The target is an ASCH domain-containing protein from leotiomyceta.

Target sequence: MALGERPISSDAILPMQDPYMTQIINGRKNYEFRKYCLKPCVKRIWFCRTGPHSSITHVCETLPARTRNPGDLPLDEDGLGNVEFNNRHKDWEGYDFAYEMVTVFELRRPISLKEMKEKYGFKSAPRGLVYLPKSISNS

Starting binder sequence: DDDDDDDEFYLELLKYIAKNKNVQVFRRGKVDEEVFEEFKEELREVMDSGDPSKLAEFLRDWAKNPKYRGIQLTFKFGQ

Modelled complex:
């Protein structure tokens, strides 16, 4: 059963490598830059921290995308990458969507890759953003 | 319909966080000093309640409020 066959929940999973994950945790990175627009129902991103962690360690809440269309205000320049995004730096080419991360929650117990496969139906570690289906309510 | 009911999994996470009281509050950018102090006072009251549903509601309301743009919270466990 493919995860995309069911209604999409407010949660998505994104692989995140260090040092970017550390920068998110300590508040230095306050925007996540993407080349695509997330589905509007997504309010939270669960970070699957790459090796050696190989587990979901944090979840954050995001705001709707900021863009660089005519009339859009620039991002505040108080986070890593924000000036570069605003100035269309060559290394940000194609990164047209900026998602402010307003909360970061450390999980008390990380969700291991094994647990993701056994409990949530993943076939392999996420290689990119994965939308989670709505959970089945009480039956 | 249940479009906003995905909070089941999220609320379970918040149950542990509300009792932890280990939160770092980052003020970045142009948040007004009075606004930032108001935010911190409200957060303290919610955290002191120990009620994960109140925390979930506070965070949802806060995230939608552009008045608080530039505040970032990191909730941690342990020392």
């Amino acid at each position: 059963m493919a995860l995309g066959e069911r209604p999409i929940s407010s949660d998505a999973i994104l692989p995140m490598q260090d040092p970017y994950m550390t920068q998110i945790i300590n508040g230095r990175k306050n925007y996540e830059f993407r080349k695509y627009c997330l589905k509007p129902c997504v309010k939270r991103i669960w970070f699957c921290r790459t090796g050696p962690h190989s587990s979901i360690t944090h979840v954050c809440e995001t705001l709707p995308a900021r863009t660089r269309n005519p009339g859009d205000l620039p991002l505040d320049e108080d986070g890593l990458g924000n000036v570069e995004f605003n100035n269309r730096h060559k290394d940000w080419e194609g990164y047209d969507f900026a998602y402010e991360m307003v909360t970061v929650f450390e999980l008390r117990r990380p969700i291991s890759l094994k647990e993701m496969k056994e409990k949530y139906g993943f076939k392999s570690a996420p290689r990119g953003l994965v939308y989670l289906p709505k959970s089945i309510s009480n039956s | 319909d249940d479009d906003d009911d995905d909070d089941e999994f999220y609320l379970e996470l918040l149950k542990y966080i509300a009792k932890n009281k280990n939160v770092q509050v980052f003020r970045r950018g142009k948040v007004d000093e009075e606004v930032f102090e108001e935010f911190k006072e409200e957060l303290r009251e919610v955290m002191d309640s120990g009620d994960p549903s109140k925390l979930a509601e506070f965070l949802r309301d806060w995230a939608k409020n552009p008045k608080y743009r530039g505040i970032q919270l990191t909730f941690k466990f342990g020392q």

Every structure and binding effect described here is inferred by computation, and none has been measured.

## Round 1

Problem: The starting binder is our incumbent, the design to beat. Its Phe26 rests on target Asn26 and Gly27, and its Leu73 pairs backbones with target Val102 and Val104. Do aspartate in place of Phe26 and methionine in place of Leu73 reduce predicted affinity?

Solution: Yes, sharply, and no reliable pose emerges. Losing an aromatic contact or disturbing the paired strand could each be responsible.

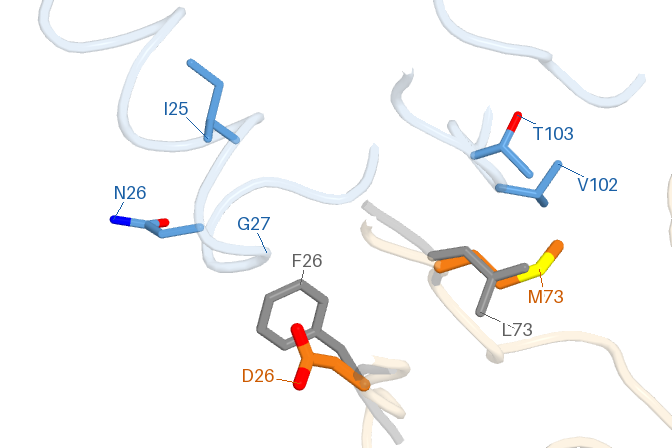
Asp26 and Met73 overlaid on the earlier pose near target Asn26, Gly27 and Val102, with old side chains gray, new ones orange and target residues blue. These views use one predicted model apiece and draw its polar contacts as dashes; the text goes by what most predictions agree on, which may be fewer bonds.

## Round 2

Problem: Binder Phe75 lies against target Thr103 and Phe105, while Lys76 grazes target Ile25 and Glu106. With tryptophan in place of Phe75 and arginine in place of Lys76, would you expect a stronger or weaker binder?

Solution: Weaker, by prediction. Trp75 keeps the same partners and Arg76 settles against target Ile25, so the contacts leave the loss unexplained.

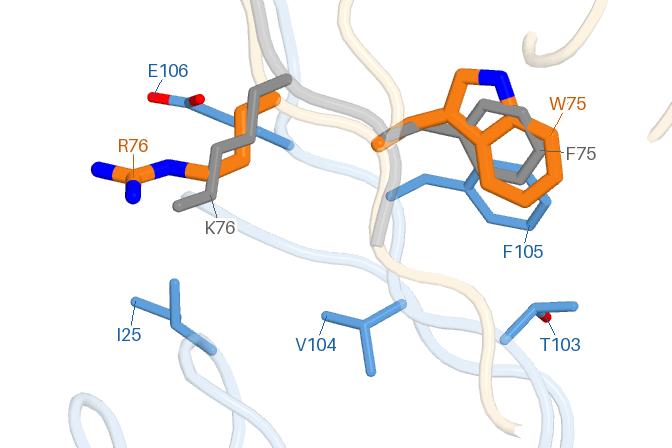
Trp75 and Arg76 with target Ile25, Thr103 and Phe105.

## Round 3

Problem: Binder Tyr10 hydrogen-bonds to target Glu61, and Leu73 sits in the paired strand. Would glutamine in place of Tyr10 and tyrosine in place of Leu73 strengthen the modelled grip?

Solution: No, it weakens greatly, and the placement becomes uncertain. A bulky ring may crowd the strand, though the change at 10 could also matter.

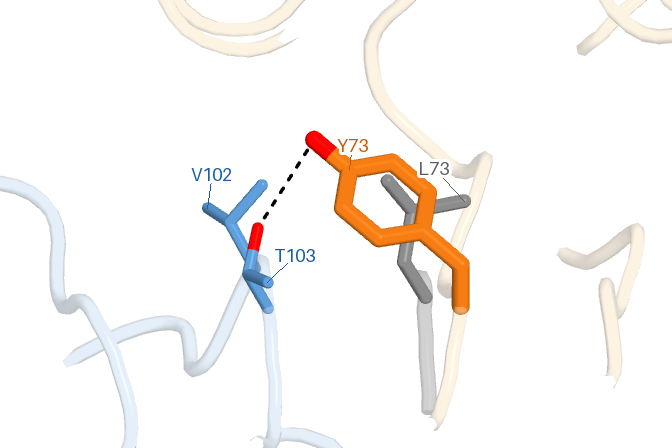
Tyr73 with target Val102 and Thr103.

## Round 4

Problem: Binder Leu13 and Phe75 both touch target Phe105. True or false: tyrosine in place of Leu13 and methionine in place of Phe75 would favor predicted binding.

Solution: False; they disfavor it, leaving no dependable pose. Both alter the nonpolar cover over target Phe105, which may need a close fit.

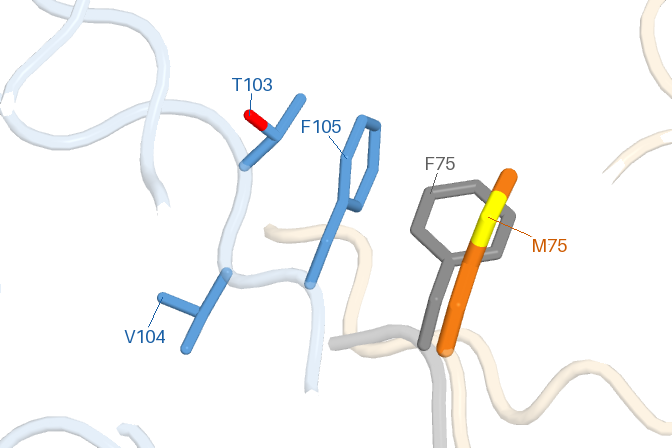
Met75 with target Thr103, Val104 and Phe105.

## Round 5

Problem: Binder Arg28 hydrogen-bonds to the backbone of target Gly27 and Asp78, and Leu73 pairs with the target strand. Do lysine in place of Arg28 and arginine in place of Leu73 lower computed affinity?

Solution: Yes, severely, with no trustworthy pose. Lysine offers fewer hydrogen bonds, and a charge may suit position 73 poorly. All three replacements for Leu73 accompany large losses, although none is tested alone.

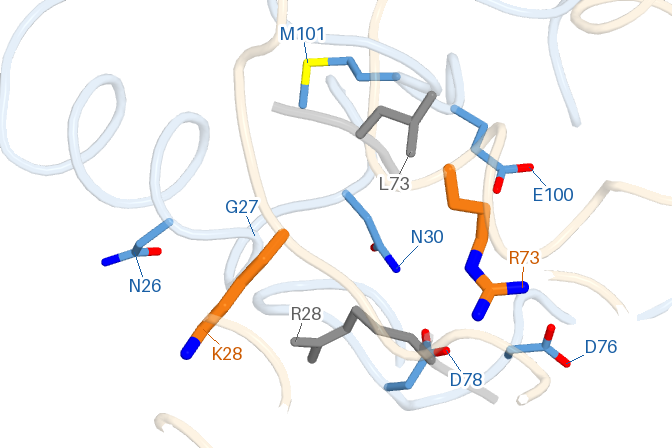
Lys28 and Arg73 overlaid on the earlier pose near target Gly27, Asp78 and Glu100.

## Round 6

Problem: Binder Asp6 brushes target Ser10 and Arg44, and Arg69 sits near the like-charged target Arg66. Given alanine in place of Asp6 and threonine in place of Arg69, is the binder stronger or weaker?

Solution: The prediction is weaker. Neither new residue holds a steady contact, and binder Gln72 loses its hydrogen bond to target Ile24. Removing an apparent repulsion seems insufficient here.

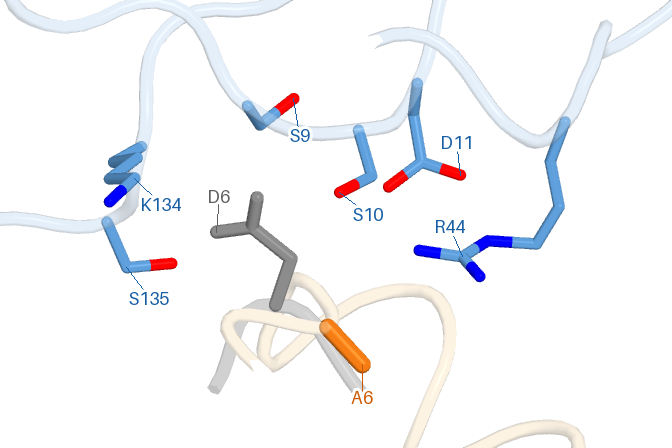
Ala6 with target Ser10, Asp11 and Arg44.

## Round 7

Problem: Binder Asp2 has no lasting contact, and Ala63, in the third helix, only just reaches target Glu61, Leu63 and Val102. Would glutamate in place of Asp2 and tyrosine in place of Ala63 tighten the grip?

Solution: Yes, predicted binding strengthens, and this becomes the incumbent. Tyr63 packs against target Leu63 and Val102, plausibly filling space that alanine leaves empty. Glu2 makes no steady contact, so the ring is the likelier contributor.

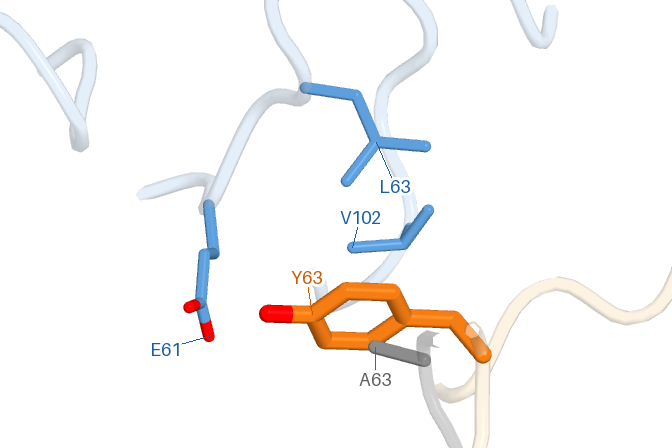
Tyr63 with target Glu61, Leu63 and Val102, the old binder overlaid on the new pose.

## Round 8

Problem: Binder Asp6 now lacks a steady partner, and Thr74, on the paired strand, touches target Val104. True or false: relative to the incumbent, methionine in place of Asp6 and valine in place of Thr74 would favor binding.

Solution: True, as modelled, and both carry forward. The pose shifts, Met6 lies against target Asp11 and Trp46, and Val74 keeps the Val104 contact. Methionine offers nonpolar reach that aspartate and alanine lack, and valine suits a strand, so either may help.

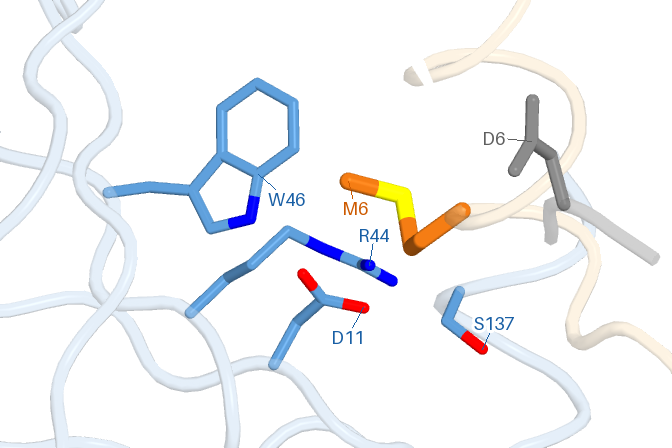
Met6 with target Asp11 and Trp46, the old binder overlaid on the new pose.

## Round 9

Problem: Binder Asp5 has no regular contact, while Tyr16 leans on target Arg108. Do asparagine in place of Asp5 and leucine in place of Tyr16 reduce affinity?

Solution: No, predicted affinity stays about level, and the incumbent remains. Asn5 hydrogen-bonds to the backbone of target Asn138, and Leu16 still meets Arg108. An exposed hydrogen bond may add little, since water competes for it.

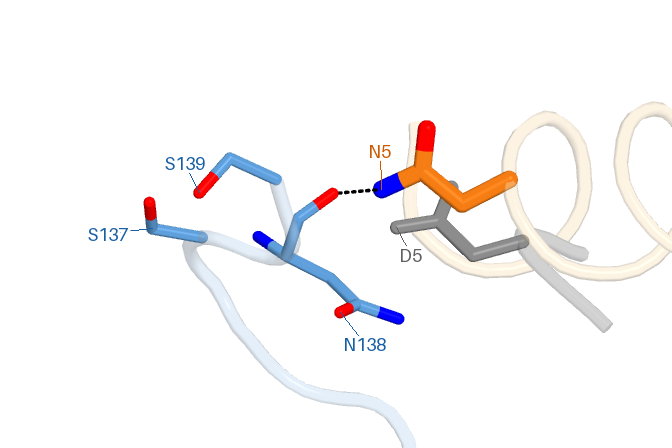
Asn5 with target Ser137, Asn138 and Ser139.

## Round 10

Problem: Binder Phe26 covers target Asn26 and Gly27, and Phe75 covers target Thr103 and Phe105. With tyrosine in place of Phe26 and leucine in place of Phe75, would you call the result stronger or weaker?

Solution: Much weaker, the prediction says. Tyr26 adds a hydrogen bond to the backbone of target Ile25, but Leu75 loses Thr103. Since the tryptophan and methionine variants also fall behind, phenylalanine may fit position 75 particularly well.

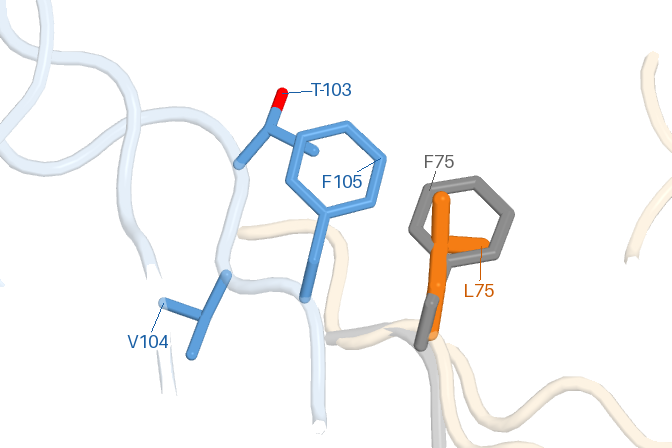
Leu75 with target Thr103, Val104 and Phe105.

## Round 11

Problem: Binder Tyr10 now touches target Arg44 and Phe105 while bonding to Glu61, and Tyr63 spans target Leu63 and Val102. Would histidine in place of Tyr10 and leucine in place of Tyr63 strengthen the hold?

Solution: No, the computed hold weakens. His10 scarcely reaches target Arg44 and Glu61, and the new leucine keeps only target Val102. Both smaller side chains probably leave surface uncovered.

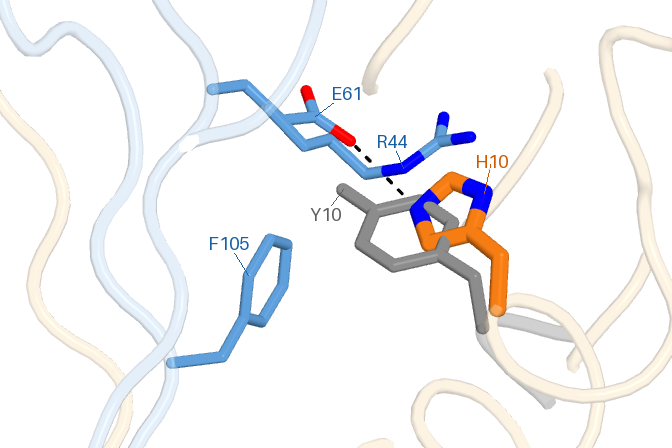
His10 with target Arg44, Glu61 and Phe105.

## Round 12

Problem: Besides pairing backbones, binder Leu73 now touches target Thr103, and Phe77 rests on target Glu106 and Arg108. True or false: tyrosine in place of both Leu73 and Phe77 would favor binding.

Solution: False; predicted binding falls steeply, and no credible pose is found. Tyr73 also features in the large loss of round 3, making it the stronger suspect without clearing Tyr77.

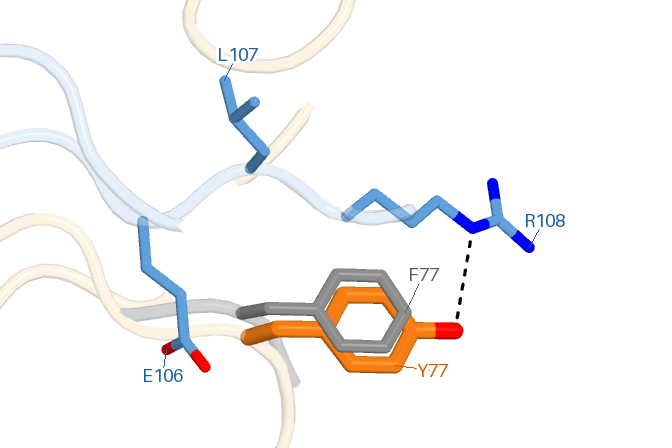
Tyr77 with target Glu106, Leu107 and Arg108.

## Round 13

Problem: Binder Tyr10 contacts target Arg44, Glu61 and Phe105, while Gly78 has no stable partner. Do methionine in place of Tyr10 and aspartate in place of Gly78 reduce affinity?

Solution: No, they raise predicted affinity, giving a new incumbent. Met10 gives up the hydrogen bond to target Glu61 but adds Trp46 and Val59 to Arg44 and Phe105. A flexible nonpolar chain probably suits this patch. The binder's new Asp78 has no steady contact, though an indirect effect is possible.

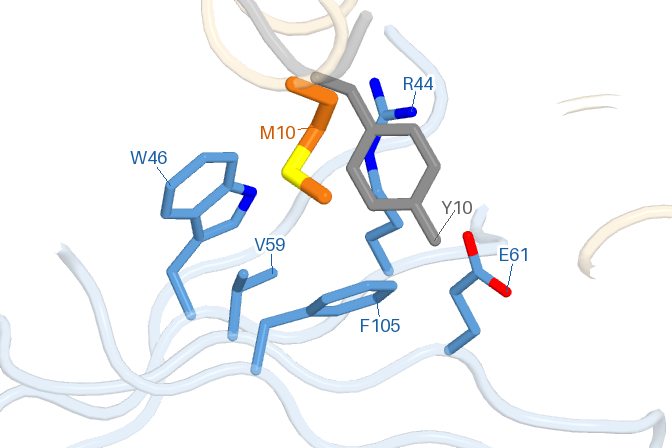
Met10 with target Arg44, Trp46, Val59 and Phe105.

## Round 14

Problem: Neither Glu12 nor Asn20, in the binder's first helix, steadily touches the target. Would arginine in place of Glu12 and phenylalanine in place of Asn20 make a stronger or weaker binder?

Solution: Far weaker, as computed. Arg12 bonds to the backbone of target Asn138, Phe20 finds no partner, and binder Met6 leaves target Asp11 and Trp46. The mutations may unsettle the helix from outside the interface.

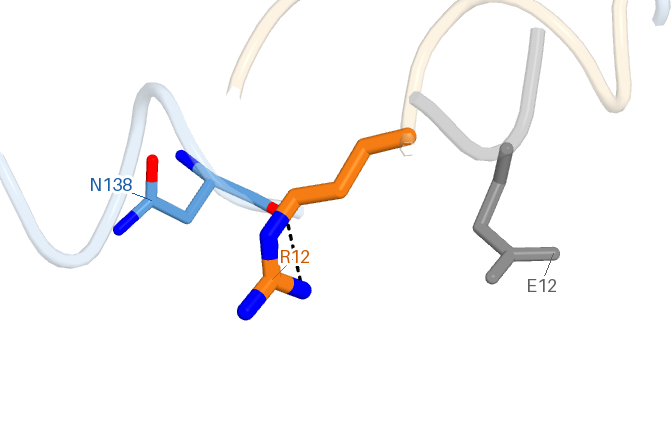
Arg12 with target Asn138.

## Round 15

Problem: Binder Phe9 sits on target Trp46, Leu107 and Ile111. Binder Gln72 touches target Asn30 and bonds to the backbone of target Lys29 and Met101. Would methionine in place of Phe9 and arginine in place of Gln72 strengthen the grip?

Solution: No, predicted binding stays roughly where it was, and the incumbent stands. Arg72 forms a salt bridge with target Asp78, but Met9 loses Leu107, and binder Arg28 loses its bond to target Gly27. Gains and losses may cancel.

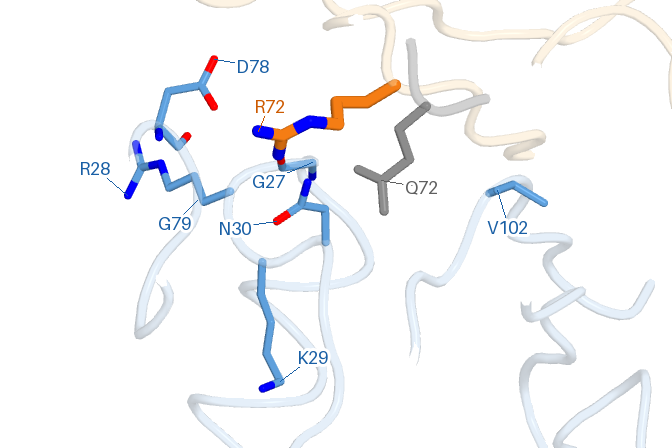
Arg72 with target Gly27, Asn30 and Asp78.

## Round 16

Problem: Binder Asp7 forms a salt bridge with target Arg44 near the like-charged Asp11, and Met10 fills the patch by target Trp46. True or false: serine in place of both Asp7 and Met10 would favor binding.

Solution: False; they are predicted to disfavor it. Both serines hydrogen-bond to target Asp11, but the salt bridge goes, as does the packing of both binder methionines on target Trp46. Small polar groups seem a poor exchange for that cover.

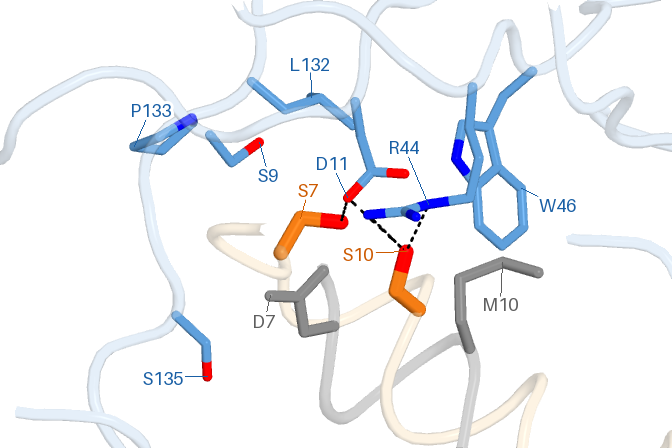
Ser7 and Ser10 with target Asp11, Arg44 and Trp46, the old binder overlaid on the new pose.

## Round 17

Problem: Binder Leu59 presses on target Phe105, and the terminal Gln79 has no lasting contact. Do alanine in place of Leu59 and leucine in place of Gln79 reduce affinity?

Solution: Yes, modelled affinity drops greatly. The pose shifts, Ala59 loses target Phe105, and Leu79 lands on target Trp46, Leu107 and Ile111, while binder Met6 leaves Trp46. Alanine may open a cavity, and Leu79 may compete with the first helix.

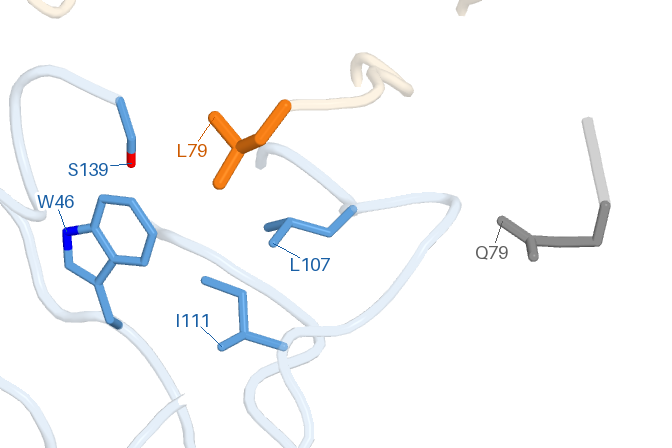
Leu79 with target Trp46, Leu107 and Ile111, the old binder overlaid on the new pose.

## Round 18

Problem: Binder Leu59 meets target Phe105, and Tyr63 meets target Leu63 and Val102. With isoleucine in place of Leu59 and phenylalanine in place of Tyr63, is the binder stronger or weaker?

Solution: Weaker, by prediction. Ile59 keeps its partner and Phe63 adds target Glu61 and Thr103, but binder Phe75 loses Thr103. The contacts give no clear explanation, though isoleucine's branching may suit the helix less well.

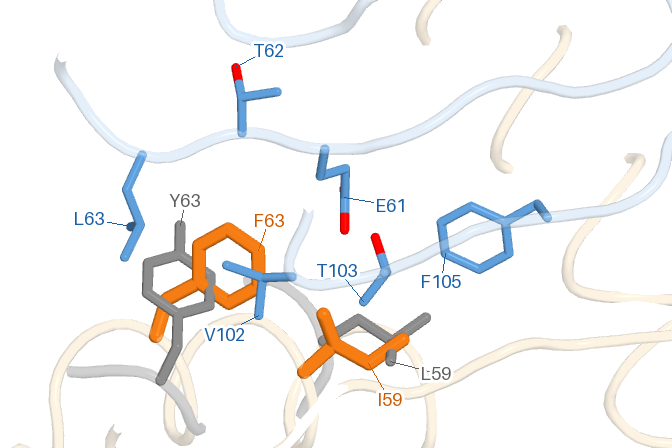
Ile59 and Phe63 with target Leu63, Val102, Thr103 and Phe105.

## What the predictions favor

The best design is the incumbent from round 13, carrying Glu2, Met6, Met10, Tyr63, Val74 and Asp78. It is predicted to bind far better than the start, with a confidently modelled interface.

Final binder sequence: DEDDDMDEFMLELLKYIAKNKNVQVFRRGKVDEEVFEEFKEELREVMDSGDPSKLAEFLRDWYKNPKYRGIQLVFKFDQ

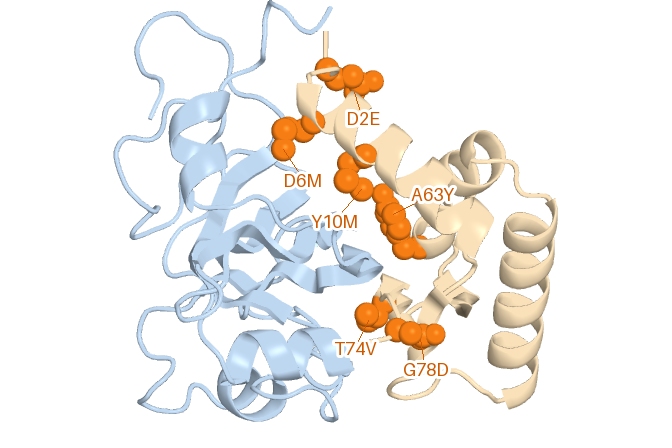
The final complex, with the target pale blue, the binder pale orange and side chains that differ from the start as orange spheres.

The predictions favor a binder strand paired with target residues 102 to 106, bearing Leu73, Val74 and Phe75 and followed by Phe77. They favor nonpolar cover of target Phe105 by binder Leu13, Ile17 and Leu59, flexible methionines at binder positions 6 and 10 beside target Trp46, and tyrosine at 63 over target Leu63 and Val102. Binder Phe26 and Arg28 hold the region around target Gly27.

Because mutations come in pairs, individual credit remains an inference. Still, the predictions argue against replacing binder Leu73 or Phe75, shrinking position 59, putting polar residues such as serine or histidine at 10, and gaining peripheral hydrogen bonds at the cost of nonpolar packing.